The binder in this story is a nanobody, and it covers a patch of bacterial acylphosphatase made of two helices and the loop that follows the second. The patch mixes greasy side chains with small polar ones, a few charges and some exposed backbone.

Target sequence: MVMALRTVYLLVTGKVQGVFFRQSTRRTAQALGLCGYVRNLASGQVEALVQGESSAVQVLITYCSTGPERARVDRLDQEELSSENLHQFLTLMGVDSIGEGFSLLPDR

Starting nanobody: QVQLQESGGGLVQPGGSLRLSCAASGSLSSAAIVGWYRQVPGKERELVATITHKGTTYFADSARGRFTISRGNAKNTVYLQMNNLKPEDTAVYYCWSLFLDDEVTQTWGQGTQVTVSS

The two are predicted to dock like this:
């Protein structure tokens, strides 16, 4: 069965670095069969690009709004991306492509 | 691995209400997310509602405003209260949980049928 892909960019603000946020996000995304990436930003935020089946993407978004036990999420910003805009967006983010898995990228 | 069992399904008239229960064989307090999916024959399972370990909830557009999700007093239960039911809500409803322990695990219940008569 071929499902329509949903692609969402997430920006997480709060006490979100050094609290296993990236690692728990990747593990959750992999368990849900999602593609994309997560990384820390110099601002102290965590960003993620999440692609996959709509329900699975939504579960990950909901998880990121809370984060792991030691995290405090103050704000979660979301931007839906069309397939037409994805390549341009990745170029702006310094990312060549998203593969079939979910990656931890180096800090930006 | 925790096992999940749904109950509370049945036949109801349009506009009616049902309360679905999910009982786990162990605690759900450490689950990262618990929730409910539903499936109509011939279609994909769709997410209905979730609740995180910190109490944050999500509802699909089709459910928002009519359904609520809550944890029971016991740490091993989750409820889906469904109000103002419509024929479009007819489906098998599955309890689901996601654990982030040493290995990430997803657990599904066996499902309970909800039928909203036309």
């Amino acid at each position: 069965m071929v499902m329509a892909l949903r692609t969402v960019y997430l920006l997480v603000t709060g006490k979100v670095q050094g609290v296993f946020f990236r690692q728990s996000t990747r593990r959750t995304a992999q368990a849900l069969g999602l593609c994309g990436y997560v990384r820390n930003l110099a601002s102290g935020q965590v960003e993620a690009l999440v692609q996959g089946e709509s329900s699975a993407v939504q579960v990950l978004i909901t998880y990121c709004s809370t984060g792991p036990e030691r995290a405090r999420v103050d704000r979660l910003d979301q931007e839906e991306l069309s397939s037409e805009n994805l390549h341009q967006f990745l170029t702006l983010m310094g990312v060549d492509s998203i593969g079939e898995g979910f990656s931890l990228l180096p800090d930006r | 691995q925790v096992q999940l069992q749904e109950s509370g399904g049945g036949l109801v008239q349009p506009g009616g209400s049902l309360r679905l229960s999910c009982a786990a064989s162990g605690s759900l307090s450490s689950a990262a997310i618990v929730g409910w999916y539903r499936q109509v024959p011939g279609k994909e399972r769709e997410l209905v509602a979730t609740i995180t370990h910190k109490g944050t909830t999500y509802f699909a557009d089709s459910a928002r405003g009519r359904f609520t999700i809550s944890r029971g007093n016991a740490k091993n239960t989750v409820y889906l209260q469904m109000n103002n039911l419509k024929p479009e809500d007819t489906a098998v409803y599955y309890c689901w949980s996601l654990f982030l322990d040493d290995e990430v695990t997803q657990t599904w219940g066996q499902g309970t049928q909800v039928t909203v008569s036309s």

Every structure and binding change here is a computer's prediction rather than a laboratory observation. Residues are numbered straight along each chain, with no antibody numbering scheme.

At the start, the nanobody's CDR1 rests on target V59 and Y63, CDR2 reaches T62, T66 and the loop, and CDR3 lies along R27, T28 and A31. Edits always refer to the nanobody, and each mutant is compared with the parent, the best design so far.

What T52S and Y58I do together, basically, is cut predicted binding sharply. In the parent's CDR2, T52 sits against target T62 and T66 and hydrogen-bonds to the latter, while Y58 leans on target Q58. Both side chains shrink, but the mutant has no reliable docked position, so we can't see which contacts suffer.

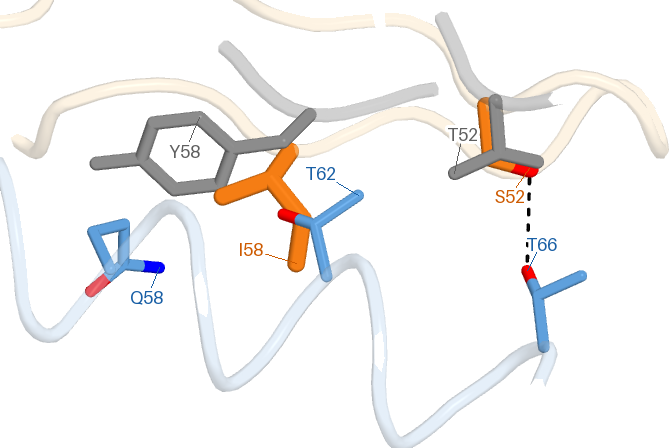
T52S and Y58I near target Q58, T62 and T66, with old side chains in gray, new ones in orange and target residues in blue. Throughout, dashed lines are the polar contacts of just the one model drawn; the text follows the consensus of the predictions, so the two can differ.

Next comes K54R, whose predicted affinity seems lower than the parent's. This CDR2 lysine touches target T66 and E69 and hydrogen-bonds to the backbone of P68 and A71. Arginine keeps the charge and the packing but trades the P68 bond for one to E69's backbone. Its broader tip may suit the loop less well, though such similar contacts explain little.

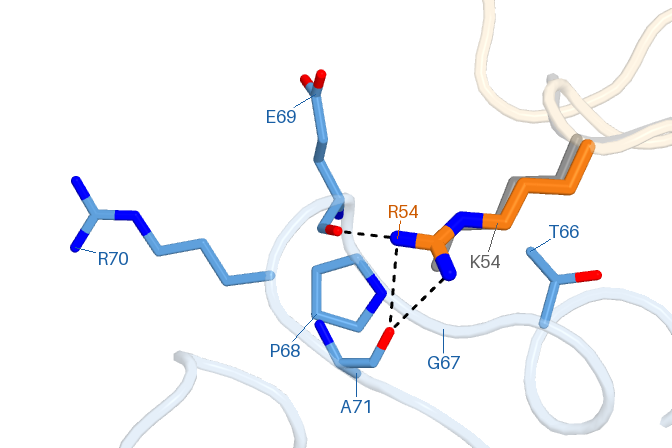
K54R beside the target stretch from T66 to A71.

The combination of I33V, T52S and F59G helps predicted binding. In CDR1, the shorter V33 keeps target V59 and Y63 and adds T62. S52 retains only its packing on T66, and nanobody position 59 has no lasting contact before or after. Nearby, nanobody T50 now packs against and hydrogen-bonds to target T62, and T56 meets S65. Smaller side chains may let this face settle closer, though no single edit can take the credit. All three go into the new parent.

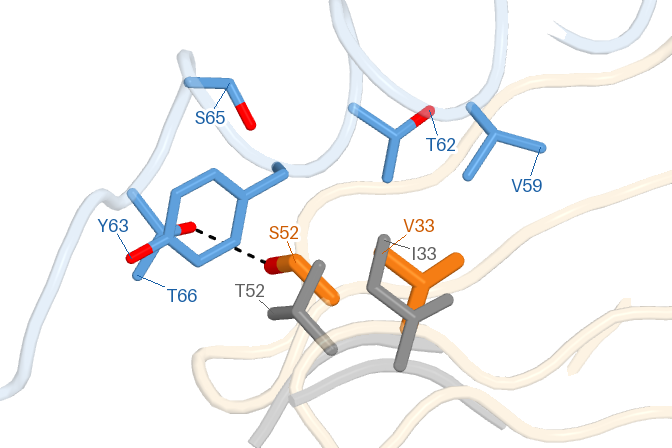
I33V and T52S with target V59, T62, Y63, S65 and T66.

For V33M with Y58R, the forecast is much weaker binding. Methionine lengthens a side chain already nestled among target V59, T62 and Y63, and arginine puts a charge where tyrosine lay against Q58. Crowding is plausible, but the model finds no convincing complex in which to check.

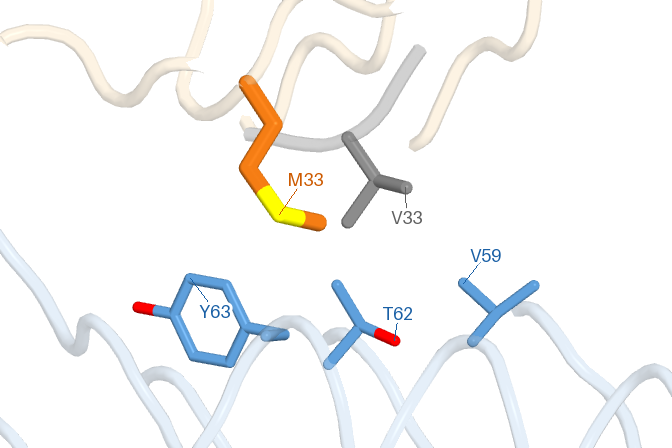
V33M among target V59, T62 and Y63.

After D101E, the modelled interaction is essentially undisturbed. This CDR3 residue hydrogen-bonds to target R27 through its own backbone, which probably explains why a slightly longer acid makes little difference. The parent keeps its aspartate.

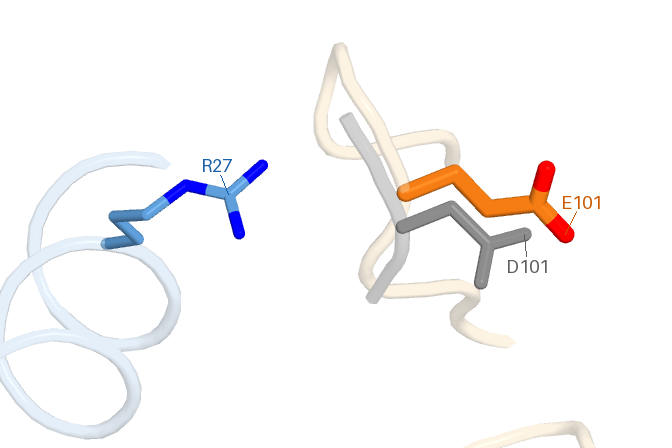
D101E next to target R27.

With I51K, L100F and Q106L, predicted binding weakens greatly. The parent's I51 only grazes target T62, L100 rests on Y63, and Q106 hydrogen-bonds to the backbone of A31. The edits add a charge, enlarge a packing residue and remove a hydrogen-bonding group all at once. No dependable arrangement emerges to tell these effects apart.

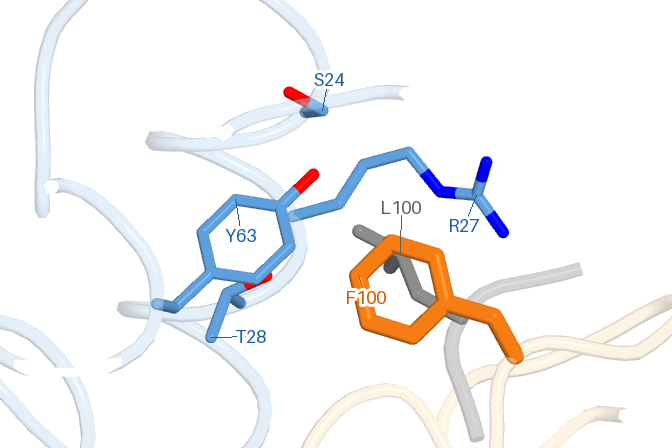
L100F with target S24, R27, T28 and Y63.

What V33F, H53T and Y58T do is reduce predicted binding drastically, again leaving the docking uncertain. Phenylalanine is a lot to fit where valine meets target V59, T62 and Y63. The threonines, meanwhile, replace a histidine that bonds to the backbone of target G67 and the tyrosine that covers Q58. Both mutants with a bulkier residue 33 have fared badly, although both also change nanobody position 58.

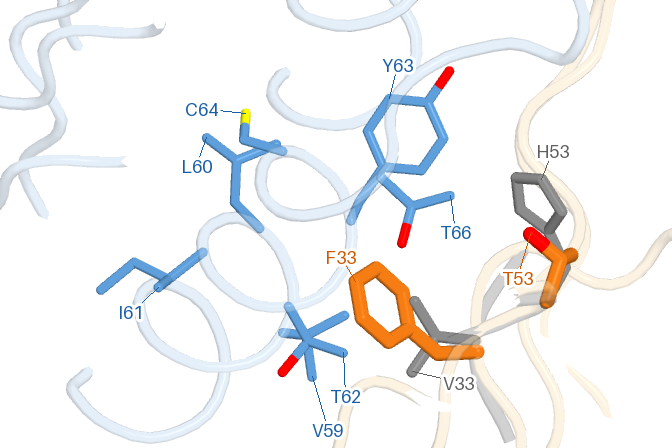
V33F and H53T, laid onto the parent's pose, beside target residues V59 to C64 and T66.

The mutant with S52D, T56I and L100D appears, in the model, to have far lower affinity than the parent. Its new polar contacts look attractive: D52 hydrogen-bonds to target T66, and D100 bonds to S24 and Y63 and forms a salt bridge with R27. But leucine's packing on Y63 is gone, and I56 leaves S65 and just brushes T66. Nanobody V33 also loses target V59 and Y63, and T50 loses its bond to T62. The new bonds may not repay the lost packing and the cost of pulling two acids out of water.

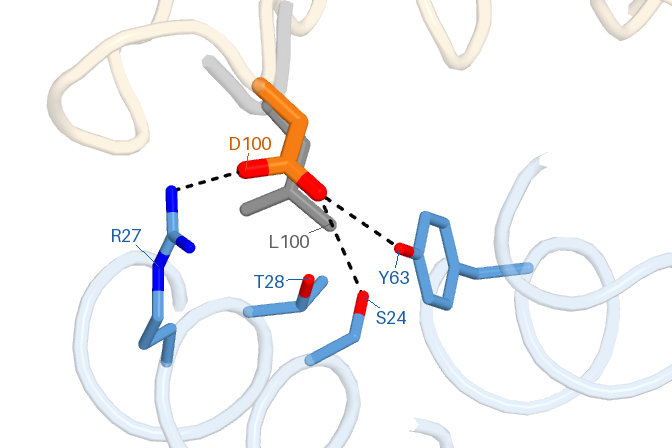
L100D among target S24, R27, T28 and Y63.

The L100Y change, made alone, hurts predicted binding. Tyrosine abandons target Y63 for S24 and R27, hydrogen-bonding to the backbone of S24. Three other hydrogen bonds disappear: nanobody L47 to target S55, H53 to G67, and D101 to R27. The ring seems to fit this spot less well than leucine and to nudge the wider interface.

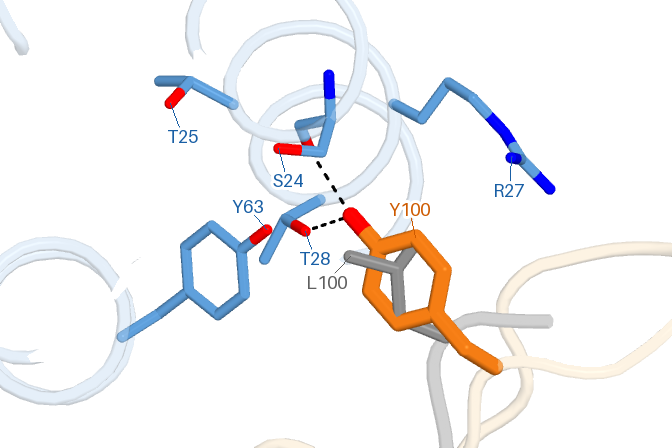
L100Y with target S24, T25, R27, T28 and Y63.

For H53R, the predicted verdict is an improvement. This CDR2 histidine bonds to the backbone of target G67, whereas arginine bonds to both G67 and P68 and lies against T66. A long side chain with several hydrogen-bond donors is a natural match for a loop's exposed carbonyls. Nanobody S52 also gains contact with target T62, although K54's bond to A71 and L47's to S55 are lost. R53 joins the parent.

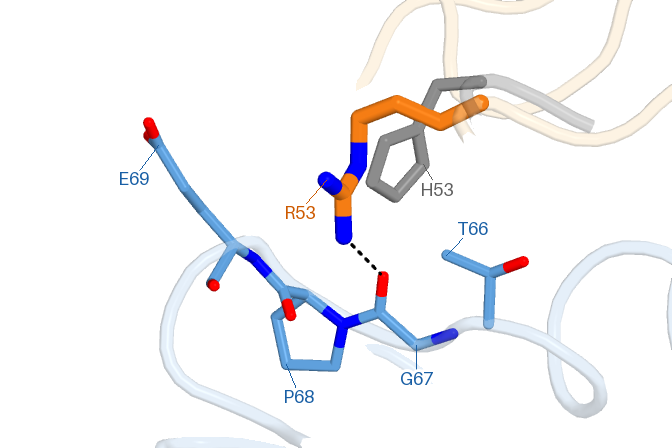
H53R at target T66, G67, P68 and E69.

Under Y58I alone, the computed interaction is about as strong as before. Isoleucine still touches target Q58, adds I61 and T62, and bonds to Q58 through its backbone, while nanobody T50 gains a bond to Q58 too. The extra contacts bring no clear benefit, so tyrosine stays. Both edits of the first mutant have now been tolerated in other settings, suggesting that their effects depend on the surrounding sequence.

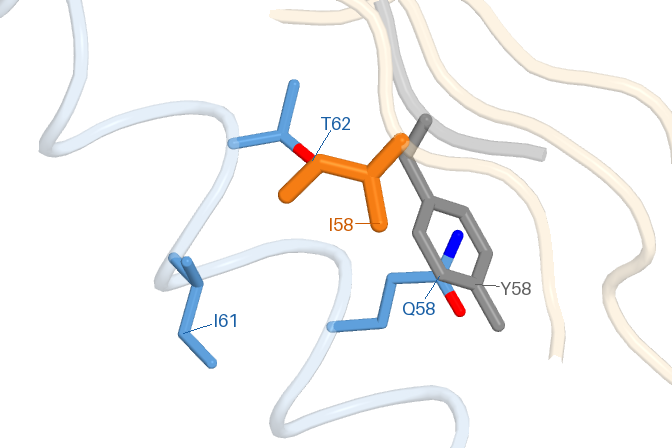
Y58I with target Q58, I61 and T62.

With S52Q, T56V and D101Y, predicted binding falls a long way. Glutamine hydrogen-bonds to target T62's backbone, S65 and T66, where serine by now bonds to T66 alone. However, V56 only skims the surface, and Y101 loses the backbone bond to R27. Nanobody V33 lets go of target V59 and T62, and T50's bond to T62 breaks. Perhaps the longer residue 52 props the surfaces apart, but its effect isn't isolated.

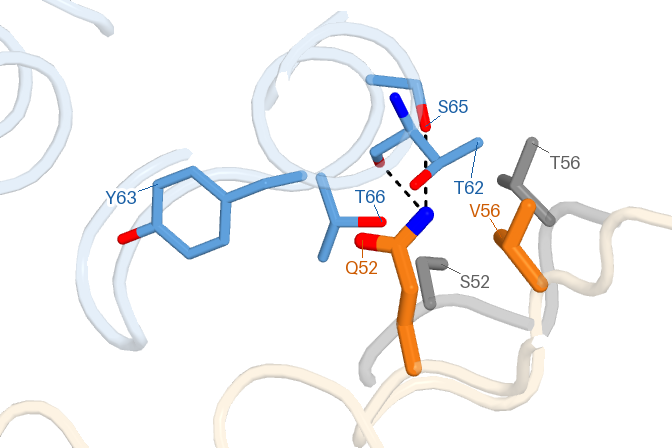
S52Q and T56V near target T62, Y63, S65 and T66.

What K54Y and L100G do is lower predicted binding steeply. Tyrosine touches target T66 much as lysine does, but glycine has no side chain to replace leucine against T28 and Y63. CDR3's contacts rearrange, with D101 bonding to target Y63 instead of R27 and D102 forming a salt bridge to R27, while R53 loses its bond to P68. Once more, a new salt bridge fails to rescue a mutant lacking L100.

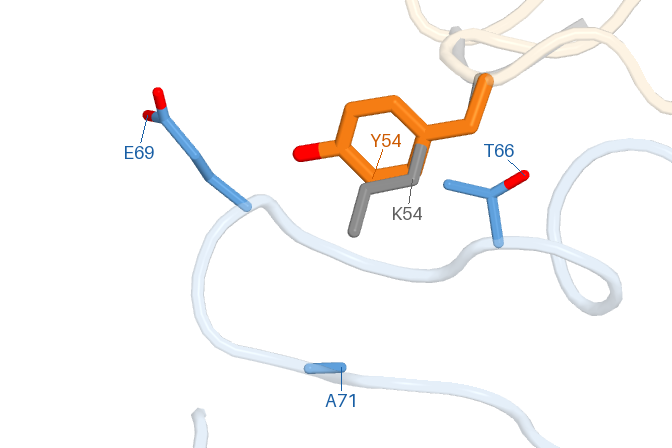
K54Y beside target T66, E69 and A71.

Pairing S52F with D102G seemingly leaves predicted affinity far below the parent's. A large ring replaces the serine tucked against target T62 and T66, and glycine may loosen the CDR3 backbone where it bonds to R27. Either could matter, and the model can't place this mutant with any certainty.

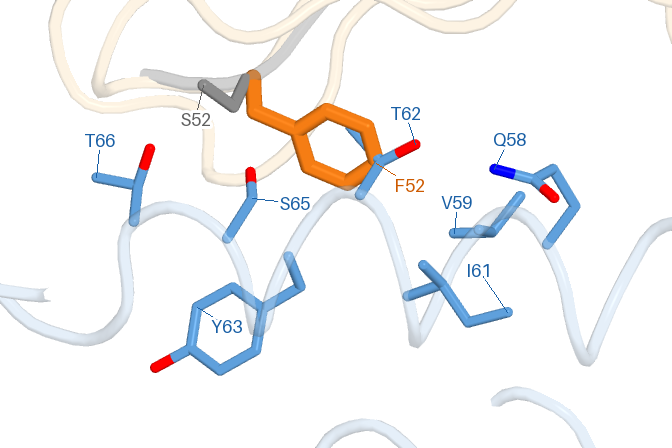
S52F, laid onto the parent's pose, among target Q58, V59, I61, T62, Y63, S65 and T66.

The double change Y58H and Q106I is roughly neutral for predicted binding. Histidine still lies against target Q58 and adds a hydrogen bond to it. Isoleucine gives up the bond to A31's backbone and makes only glancing contact with A31 and L32, while nanobody L100 shifts from T28 toward S24 and R27. Gains and losses may cancel, or both sites may simply be forgiving. The parent is unchanged.

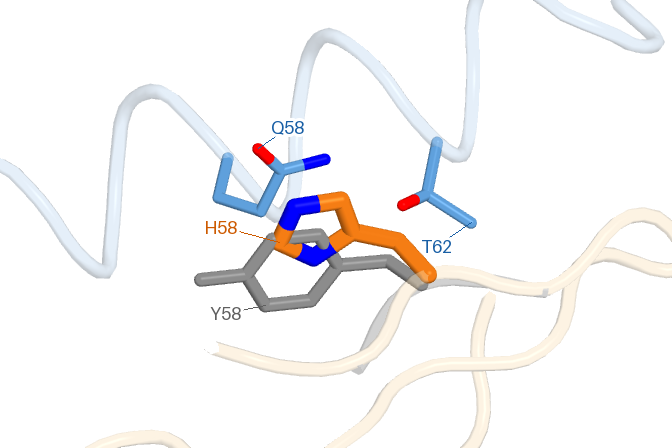
Y58H with target Q58 and T62.

For T56V with T105I, the prediction is stronger binding. Valine has nearly threonine's shape, with a methyl in place of the hydroxyl, and rests on target S65 just as before. Position 105, in CDR3, makes no lasting contact as either residue. The contacts don't explain the gain, and neither edit is tested alone. Both are kept.

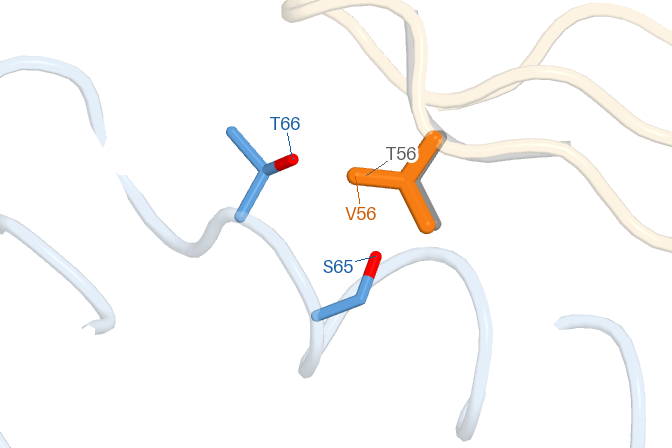
T56V beside target S65 and T66.

That mutant is the best design overall. It carries I33V, T52S, H53R, T56V, F59G and T105I, its modelled interface is confident, and its predicted binding is far better than the starting nanobody's.

Final nanobody: QVQLQESGGGLVQPGGSLRLSCAASGSLSSAAVVGWYRQVPGKERELVATISRKGVTYGADSARGRFTISRGNAKNTVYLQMNNLKPEDTAVYYCWSLFLDDEVIQTWGQGTQVTVSS

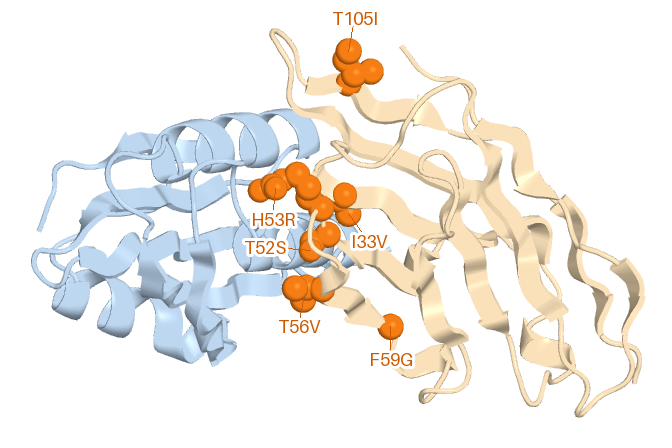
The whole final complex, with the target in pale blue, the nanobody in pale orange and side chains that differ from the start as orange spheres.

So what does this target want? Around its V59, T62, Y63 and T66, the predictions favor compact nanobody side chains: valine at 33, threonine at 50 and serine at 52, with A32 and W96 adding packing. At the target's G67 and P68, they favor a long hydrogen-bond donor, arginine at 53, with lysine preferred next door at 54. Against T28 and Y63 they favor leucine at 100, while the backbone of nanobody residues 101 and 102 holds R27. Valine at 56 sits comfortably on target S65, and nanobody position 58 can accept isoleucine or histidine in the right setting.

The predictions argue against enlarging 33 or 52, though that evidence comes from combined edits, and against replacing L100. They also discourage trading snug packing for extra hydrogen bonds or salt bridges, since several mutants gain those and still come out behind.